# Mutating a nanobody against a Brachyspira DUF4325 domain-containing protein

The starting design was a 112-residue nanobody that sat against a DUF4325 domain-containing protein from Brachyspira, using all three CDRs and part of its framework. Every structure and binding outcome here was predicted from modelled complexes, and none was measured.

Target sequence: MKLVKKYIVLYKDFSPSPFGRYRTDSDVSGEVFREDCLIPSLNKYDKITINLDKLDGIGPSFWDEAFAGLIIHKNYTLDEINKKIQFECSDDKFLIKYIKSFMEKASNLVKK

Starting nanobody: EVQLVESGGGLVQAGGSLRLSCVASGILIGNHILAWYRQPPGNERDWVATIVGSSINYADSVKGRFTVSRDNAKNTLYLQMNSLEPEDTATYYCWDNRNDIWGQGTLVTVSS

A model of the two together, with the target as the first chain:
């Protein structure tokens, strides 16, 4: 039985400065966030809201591995992700679009 | 049955120290993302600290005074609180991100 909603504040509940792609790069890498936070939450909840406030200068490798890695490595479709994950960011209007661009690119790649 | 049980709270004079424990049962907390939160009387729950692997991040109000550690052999998360101030008075909760479970809390009262 799945619970309805989970709310994650990345700055607080994970790291104010996520960095790197793989576990071997850092303890707060994209792979760590995907495997140890996102996947358990997606398995247990119908909908996940991820708040991105206060994050600054987070590199593309983190975002790509954390979110696009759901498509590349975990067999999620972009449609499934869009239904289950909602992003919030009040202090950077472009960050959500930036993150979504990695997932869109990954979705296009796996279709062929 | 998965449980987190906090202990170590009590009454302490300003400037004093306390160590809180959060003992997990029904799960091994190993590489879980874990956090401490606190709820001051009559107020909303505030974030205190989060541990991801060996990476630890603290709220600004407790940096330099509080230290988080984890003992996997004892399946226990710790919060060492030094230089306590009356504003630190709260019920302290531990949280396990993977299972999204909270302990029952332990009351810390700091008197002047």
């Amino acid at each position: 039985m799945k619970l309805v909603k989970k709310y994650i504040v990345l700055y607080k509940d994970f790291s104010p400065s996520p960095f790197g792609r793989y576990r071997t790069d850092s303890d707060v890498s994209g792979e760590v966030f995907r495997e140890d936070c996102l996947i358990p939450s997606l398995n247990k909840y119908d909908k996940i809201t991820i708040n991105l406030d206060k994050l600054d200068g987070i590199g593309p490798s983190f975002w790509d591995e954390a979110f696009a890695g759901l498509i590349i490595h975990k067999n999620y479709t972009l449609d499934e992700i869009n239904k289950k994950i909602q992003f919030e960011c009040s202090d950077d209007k472009f960050l959500i679009k930036y993150i979504k661009s990695f997932m869109e690119k990954a979705s296009n790649l796996v279709k062929k | 049955e998965v449980q987190l049980v906090e202990s170590g709270g009590g009454l302490v004079q300003a400037g004093g120290s306390l160590r809180l424990s959060c003992v997990a049962s029904g799960i091994l907390i190993g590489n879980h993302i874990l956090a401490w939160y606190r709820q001051p009387p009559g107020n909303e729950r505030d974030w205190v600290a989060t541990i991801v692997g060996s990476s630890i991040n603290y709220a600004d109000s407790v940096k330099g005074r509080f230290t988080v550690s984890r003992d996997n052999a004892k399946n226990t998360l710790y919060l060492q609180m030094n230089s306590l101030e009356p504003e630190d008075t709260a019920t302290y909760y531990c949280w396990d991100n993977r299972n999204d479970i909270w302990g029952q809390g332990t009351l810390v009262t700091v008197s002047s």

Numbering runs sequentially along each chain, without an antibody scheme. The nanobody's framework residues Tyr37 and Trp47 hydrogen-bonded to the target's Asp13 and Lys12 backbone, respectively. CDR1 lay against the target's helical Phe14 and Asp36, while CDR2 extended to its loop residues Pro16, Asp27 and Val28. CDR3 reached the target's Lys6, Pro40, Lys44 and Tyr45.

Each trial mutated the nanobody and was compared with the working design, meaning the best one so far.

## Trial 1: I33V+S54I

Ile33 in CDR1 packed against the target's Phe14 and Asp36, and Ser54 in CDR2 hydrogen-bonded to its Asp27 through both backbone and side chain. Engineered into the working design, I33V+S54I greatly loosened predicted binding. No reliable pose emerged. Valine offers less packing surface and isoleucine lacks serine's hydroxyl, so either could have contributed.

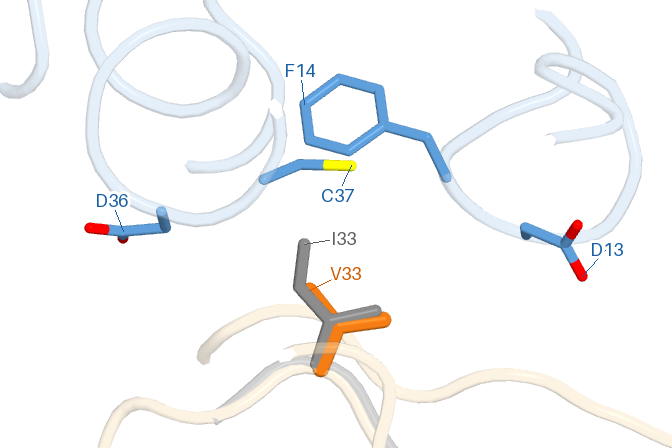
I33V laid onto the earlier pose near the target's Phe14 and Asp36, with the old side chain gray, the new one orange and target residues blue. These views use one predicted model apiece and draw its polar contacts as dashes; the text follows the consensus of the predictions, so the two can differ.

## Trial 2: V52D

Val52 in CDR2 rested on the target's Phe14 and Val28. V52D sharply weakened predicted binding and left the complex without a convincing arrangement. A carboxylate is costly to strip of water, and these greasy neighbours probably offered nothing in return.

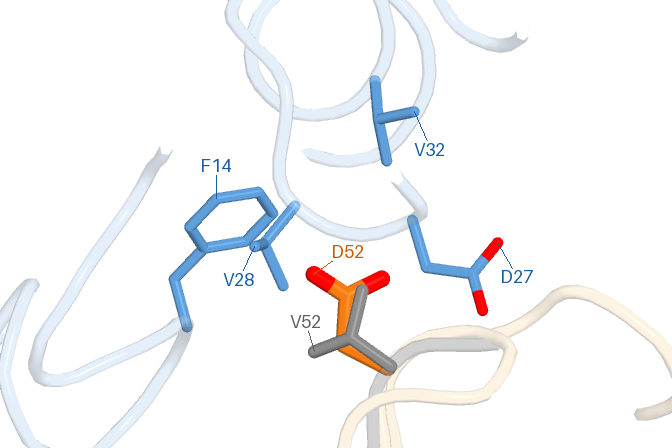
V52D laid onto the earlier pose, with the target's Phe14, Asp27, Val28 and Val32.

## Trial 3: N57T+R98F

Asn57 in CDR2 lay against the target's Pro16, and Arg98 in CDR3 against its Pro40. What N57T+R98F did to predicted binding was reduce it. The variant could not be placed with confidence. Branching at 57 or a rigid, uncharged ring at 98 may have fitted poorly, but the two effects could not be separated.

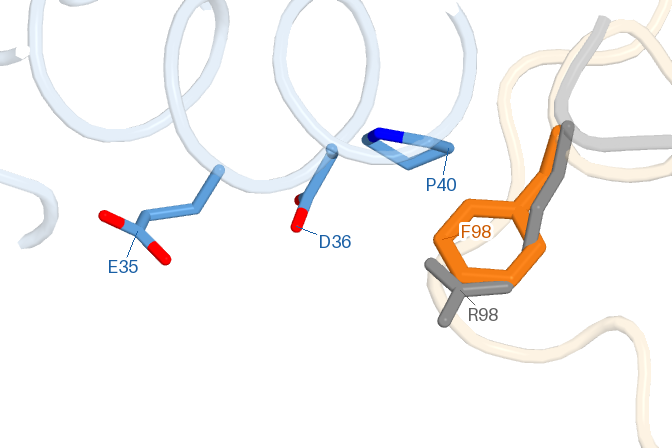
R98F with the target's Glu35, Asp36 and Pro40.

## Trial 4: I33T+S54T

The nanobody's Ile33 still covered the target's Phe14 and Asp36, and Ser54 still bonded to its Asp27. Under I33T+S54T, the modelled interface became far weaker, with no dependable pose. Threonine kept a hydroxyl at 54, which makes the smaller, more polar residue at 33 a plausible suspect, though an unproven one.

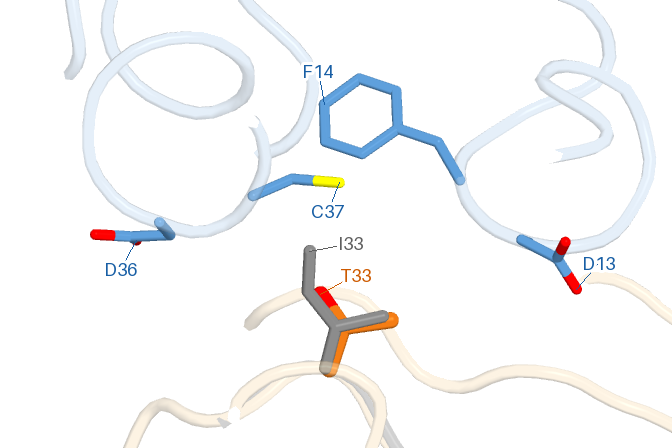
I33T laid onto the earlier pose, with the target's Asp13, Phe14, Asp36 and Cys37.

## Trial 5: W95I+N99L

In CDR3, Trp95 packed on the target's Asp13, and the backbone of Asn99 hydrogen-bonded to its Lys44. For W95I+N99L, the interface was predicted to bind about as well as before, and the starting design stayed in place.

Ile95 made no lasting contact, while Leu99 kept the backbone bond. The nanobody's Trp47 lost its hydrogen bond to the target's Lys12, but Asn57 gained one to the target's Tyr11 backbone and Asp100 formed a salt bridge with its Lys6. The gains may have offset the losses.

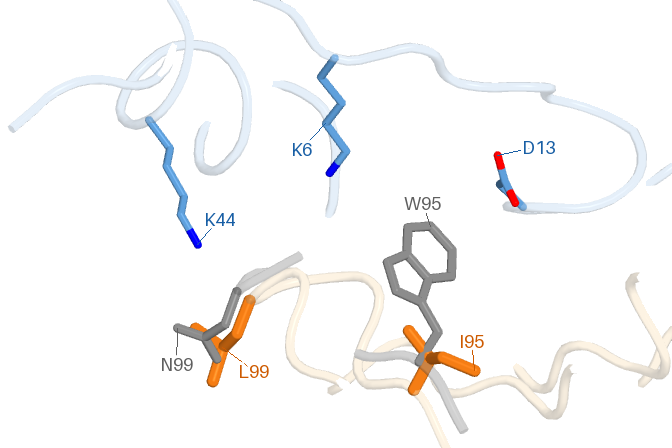
N99L and W95I with the target's Lys6, Asp13 and Lys44.

## Trial 6: V52Y

Val52 was the nanobody's small hydrophobic contact with the target's Phe14 and Val28. The predicted grip of the V52Y variant loosened greatly, and its pose was uncertain. Tyrosine was probably too bulky. Taken with V52D, this suggested a site that needs a side chain both compact and nonpolar.

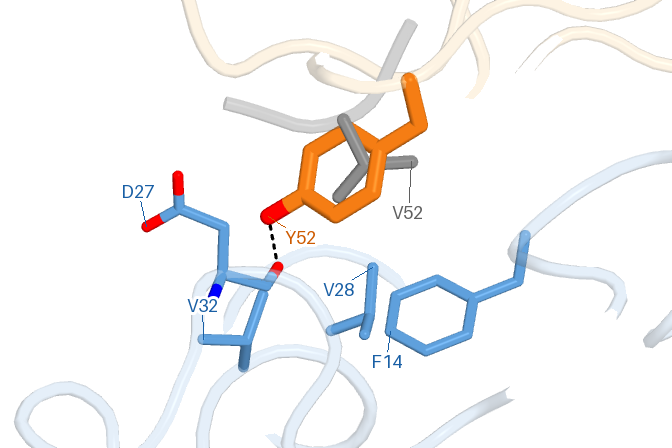
V52Y with the target's Phe14, Asp27, Val28 and Val32.

## Trial 7: I33L

This time Ile33, the CDR1 contact with the target's Phe14 and Asp36, changed alone. Put into the working design, I33L severely loosened predicted binding, leaving no trustworthy pose. Leucine matches isoleucine in size and greasiness but branches one carbon further out, so shape seemed to matter. The Ile33 mutations in the earlier pairs may likewise have spoiled a close fit.

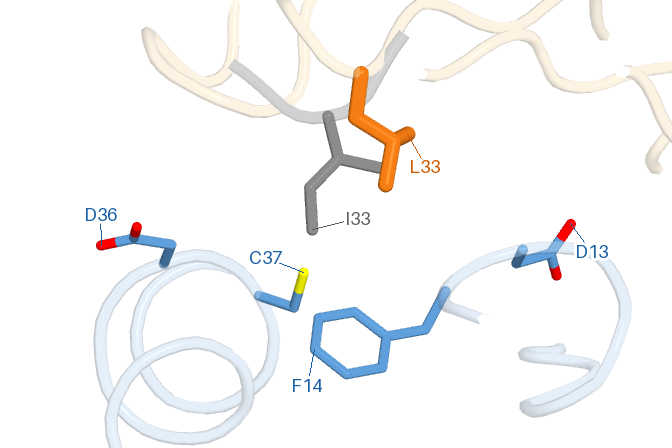
I33L with the target's Asp13, Phe14, Asp36 and Cys37.

## Trial 8: N99D

Asn99 in CDR3 met the target's Lys44 through a backbone hydrogen bond. N99D strengthened predicted binding and became the working design.

Asp99 kept that bond, and nearby Asn97 gained hydrogen bonds to the target's Lys6 and to its Asp13 backbone. A negative charge plausibly suited this lysine-bearing patch and helped CDR3 settle, although Asp99 itself showed no salt bridge.

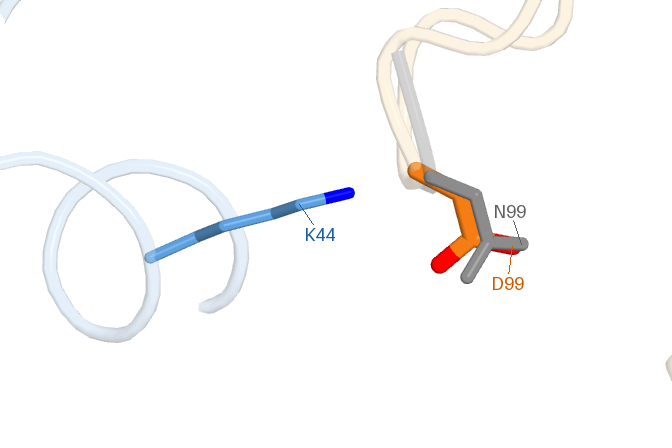
N99D with the target's Lys44.

## Trial 9: D99W

The newly installed Asp99 held the target's Lys44 through its backbone. What D99W did to predicted binding was reduce it drastically. Trp99 retained the bond, but the nanobody's Asn97 lost its link to the target's Asp13 backbone. Since every residue tried at 99 kept the Lys44 bond, the differences probably came from charge and from how the side chain positioned the loop.

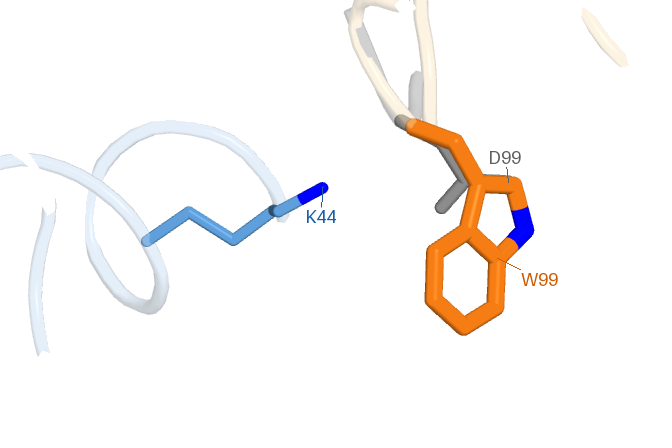
D99W with the target's Lys44.

## Trial 10: S54K+N57S

In CDR2, Ser54 bonded to the target's Asp27 by backbone and side chain, and Asn57 packed on its Pro16. Under S54K+N57S, the modelled interface became stronger, and both mutations were carried forward alongside N99D.

Lys54 kept only the backbone bond, so the serine hydroxyl was dispensable here. Ser57 still touched the target's Pro16, and the nanobody's Thr50 now packed on its Phe14. Positive charge near Asp27 or a smaller residue at 57 might have seated CDR2 better, but neither was tested alone.

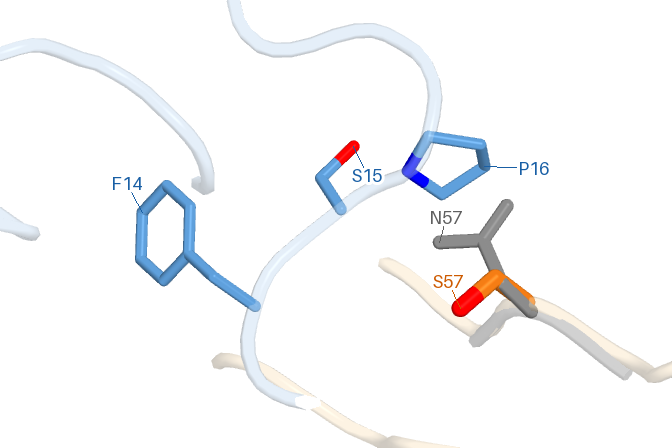
N57S with the target's Phe14, Ser15 and Pro16.

## Trial 11: T50H+W95Q

Thr50 in CDR2 hydrogen-bonded to the target's Lys12 backbone and touched its Phe14, while Trp95 in CDR3 covered its Asp13. For T50H+W95Q, the interface was predicted to bind far worse, and no clear pose was found. Trp95 had been replaced in an earlier pair at little net cost, which hinted at crowding by histidine at 50, though glutamine could also have hurt.

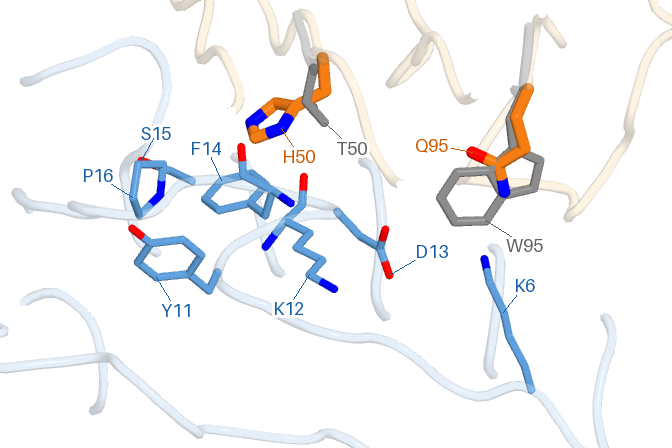
T50H and W95Q laid onto the earlier pose, with target residues including Lys12, Asp13 and Phe14.

## Trial 12: L28N+N31R

In CDR1, Leu28 had no consistent contact with the target, and Asn31 only grazed its Asp36. The predicted grip of the L28N+N31R variant tightened, and both mutations joined the working design.

The contacts did not explain this, since Asn28 stayed clear of the target and Arg31 still only brushed Asp36. Longer-range attraction to that acidic residue or a change in the loop's preferred shape could have been involved.

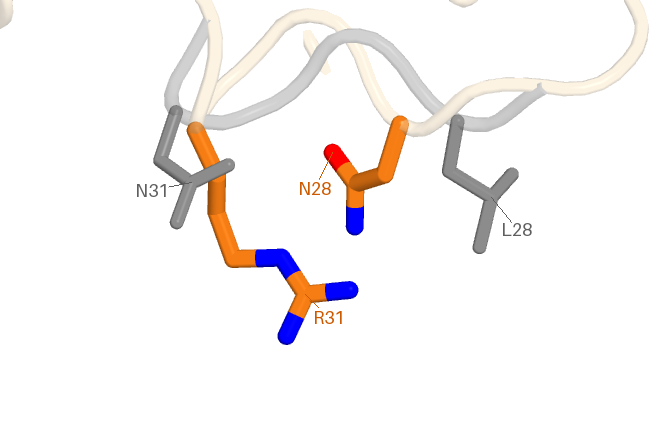
N31R and L28N, with no target residue close enough to be drawn.

## Trial 13: T50D+D100T

The nanobody's Thr50 engaged the target's Lys12 backbone and Phe14. Asp100 in CDR3 packed on the target's Lys6 and Tyr45 and hydrogen-bonded to the latter. Engineered into the working design, T50D+D100T greatly loosened predicted binding, with no credible pose. The pair put a charge beside an aromatic ring and removed one beside a lysine, and either could have been costly.

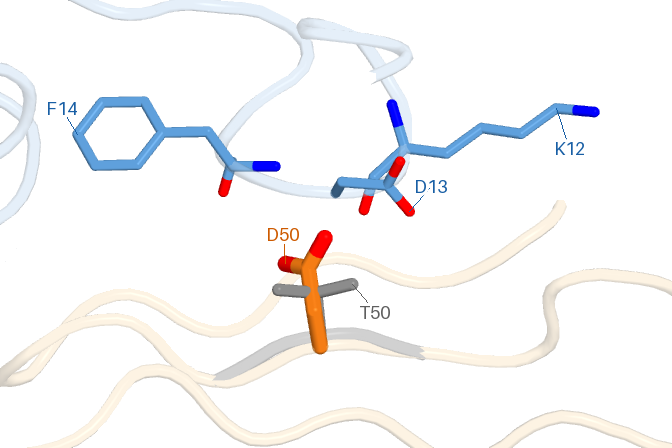
T50D laid onto the earlier pose, with the target's Lys12, Asp13 and Phe14.

## Trial 14: S55N+N97R

Ser55 in CDR2 just brushed the target's Asp27 and Val28. Asn97 in CDR3 hydrogen-bonded to the target's Lys6 by backbone and side chain, and also to its Asp13 backbone. S55N+N97R weakened predicted binding by a wide margin, and the pose became unreliable. A long, positive arginine seemed ill suited to replace a short amide next to a lysine, although Asn55 may have shared the blame.

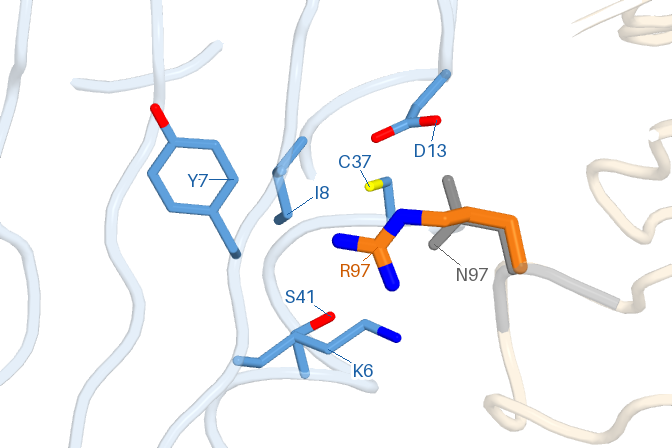
N97R with target residues including Lys6, Ile8, Asp13 and Cys37.

## Trial 15: S55W+R98F

The nanobody's Ser55 lay at the fringe of the target's Asp27 and Val28, and Arg98 rested on its Pro40. What S55W+R98F did to predicted binding was cut it severely. No firm pose resulted. Both pairs containing R98F had now lost ground, perhaps because arginine better suits the acidic helix near Pro40, but tryptophan at 55 could also have clashed.

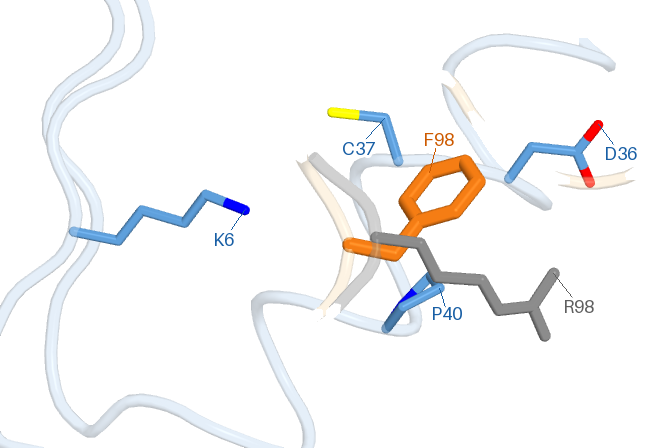
R98F with the target's Lys6, Asp36, Cys37 and Pro40.

## Trial 16: T50L+N97S

The nanobody's Thr50 bonded to the target's Lys12 backbone and packed on its Phe14, while Asn97 bridged its Lys6 and Asp13. Under T50L+N97S, the modelled interface became much weaker and could not be confidently arranged. Leucine has no hydroxyl and serine may be too short to make the bridge, so hydrogen bonds were probably at risk in both places.

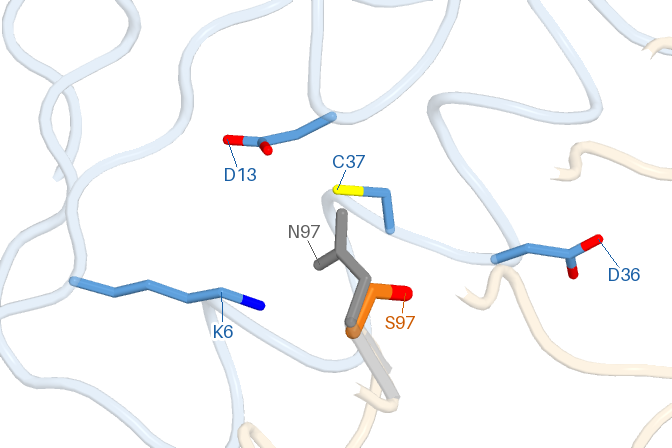
N97S laid onto the earlier pose, with the target's Lys6, Asp13, Asp36 and Cys37.

## Trial 17: T50L+S57D

In CDR2, Thr50 met the target's Lys12 and Phe14, and Ser57 sat on its Pro16. For T50L+S57D, the interface was predicted to bind far worse, again without a reliable pose. Every replacement of Thr50 had accompanied a large loss, consistent with a need for its small size and hydroxyl. None was tested alone, however, and a charge against proline may also have been unfavourable.

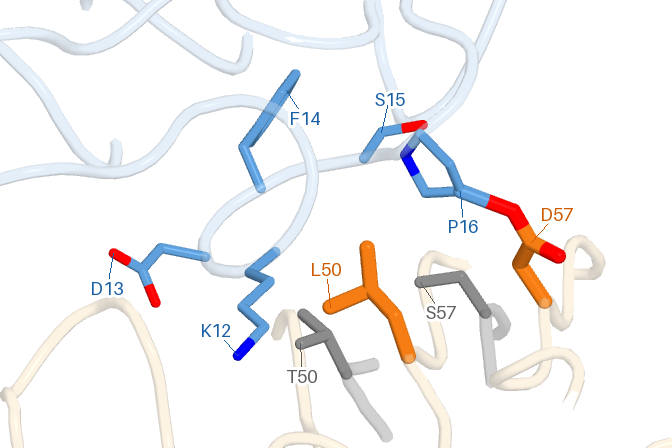
T50L and S57D with target residues including Lys12, Phe14 and Pro16.

## The final design

The best design came from trial 12 and carried L28N+N31R+S54K+N57S+N99D. It was predicted to bind far better than the start, with a confidently modelled interface.

Final nanobody: EVQLVESGGGLVQAGGSLRLSCVASGINIGRHILAWYRQPPGNERDWVATIVGKSISYADSVKGRFTVSRDNAKNTLYLQMNSLEPEDTATYYCWDNRDDIWGQGTLVTVSS

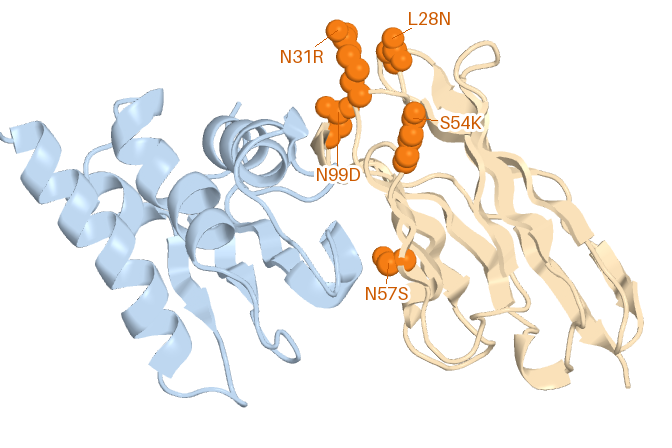
The whole final complex, with the target pale blue, the nanobody pale orange and side chains that differ from the start as orange spheres.

## What this target wants from a binder

The predictions favoured closely fitted hydrophobic side chains around the target's Phe14. The clearest cases were the nanobody's Ile33, which also touched the target's Asp36 and Cys37 in the final model, and Val52, which also met its Val28. Even leucine at 33 was disfavoured, as were aspartate and tyrosine at 52.

Around that core, the models favoured keeping the hydrogen bonds from the nanobody's Tyr37, Trp47 and Thr50 to the target's Lys12 and Asp13. In CDR3, they favoured short polar or acidic residues facing the target's Lys6, Lys44 and Tyr45, namely Asn97, Asp99 and Asp100, with Arg98 on the target's Pro40. The evidence for Thr50, Asn97, Arg98 and Asp100 came from paired mutations and was less certain.

Predicted gains came from aspartate at 99, from Lys54 together with Ser57 in CDR2, and from Asn28 together with Arg31 in CDR1. The predictions argued for leaving the Phe14 packing intact and avoiding new bulky aromatics, since every variant that introduced one, at 52, 55, 98 or 99, fared worse.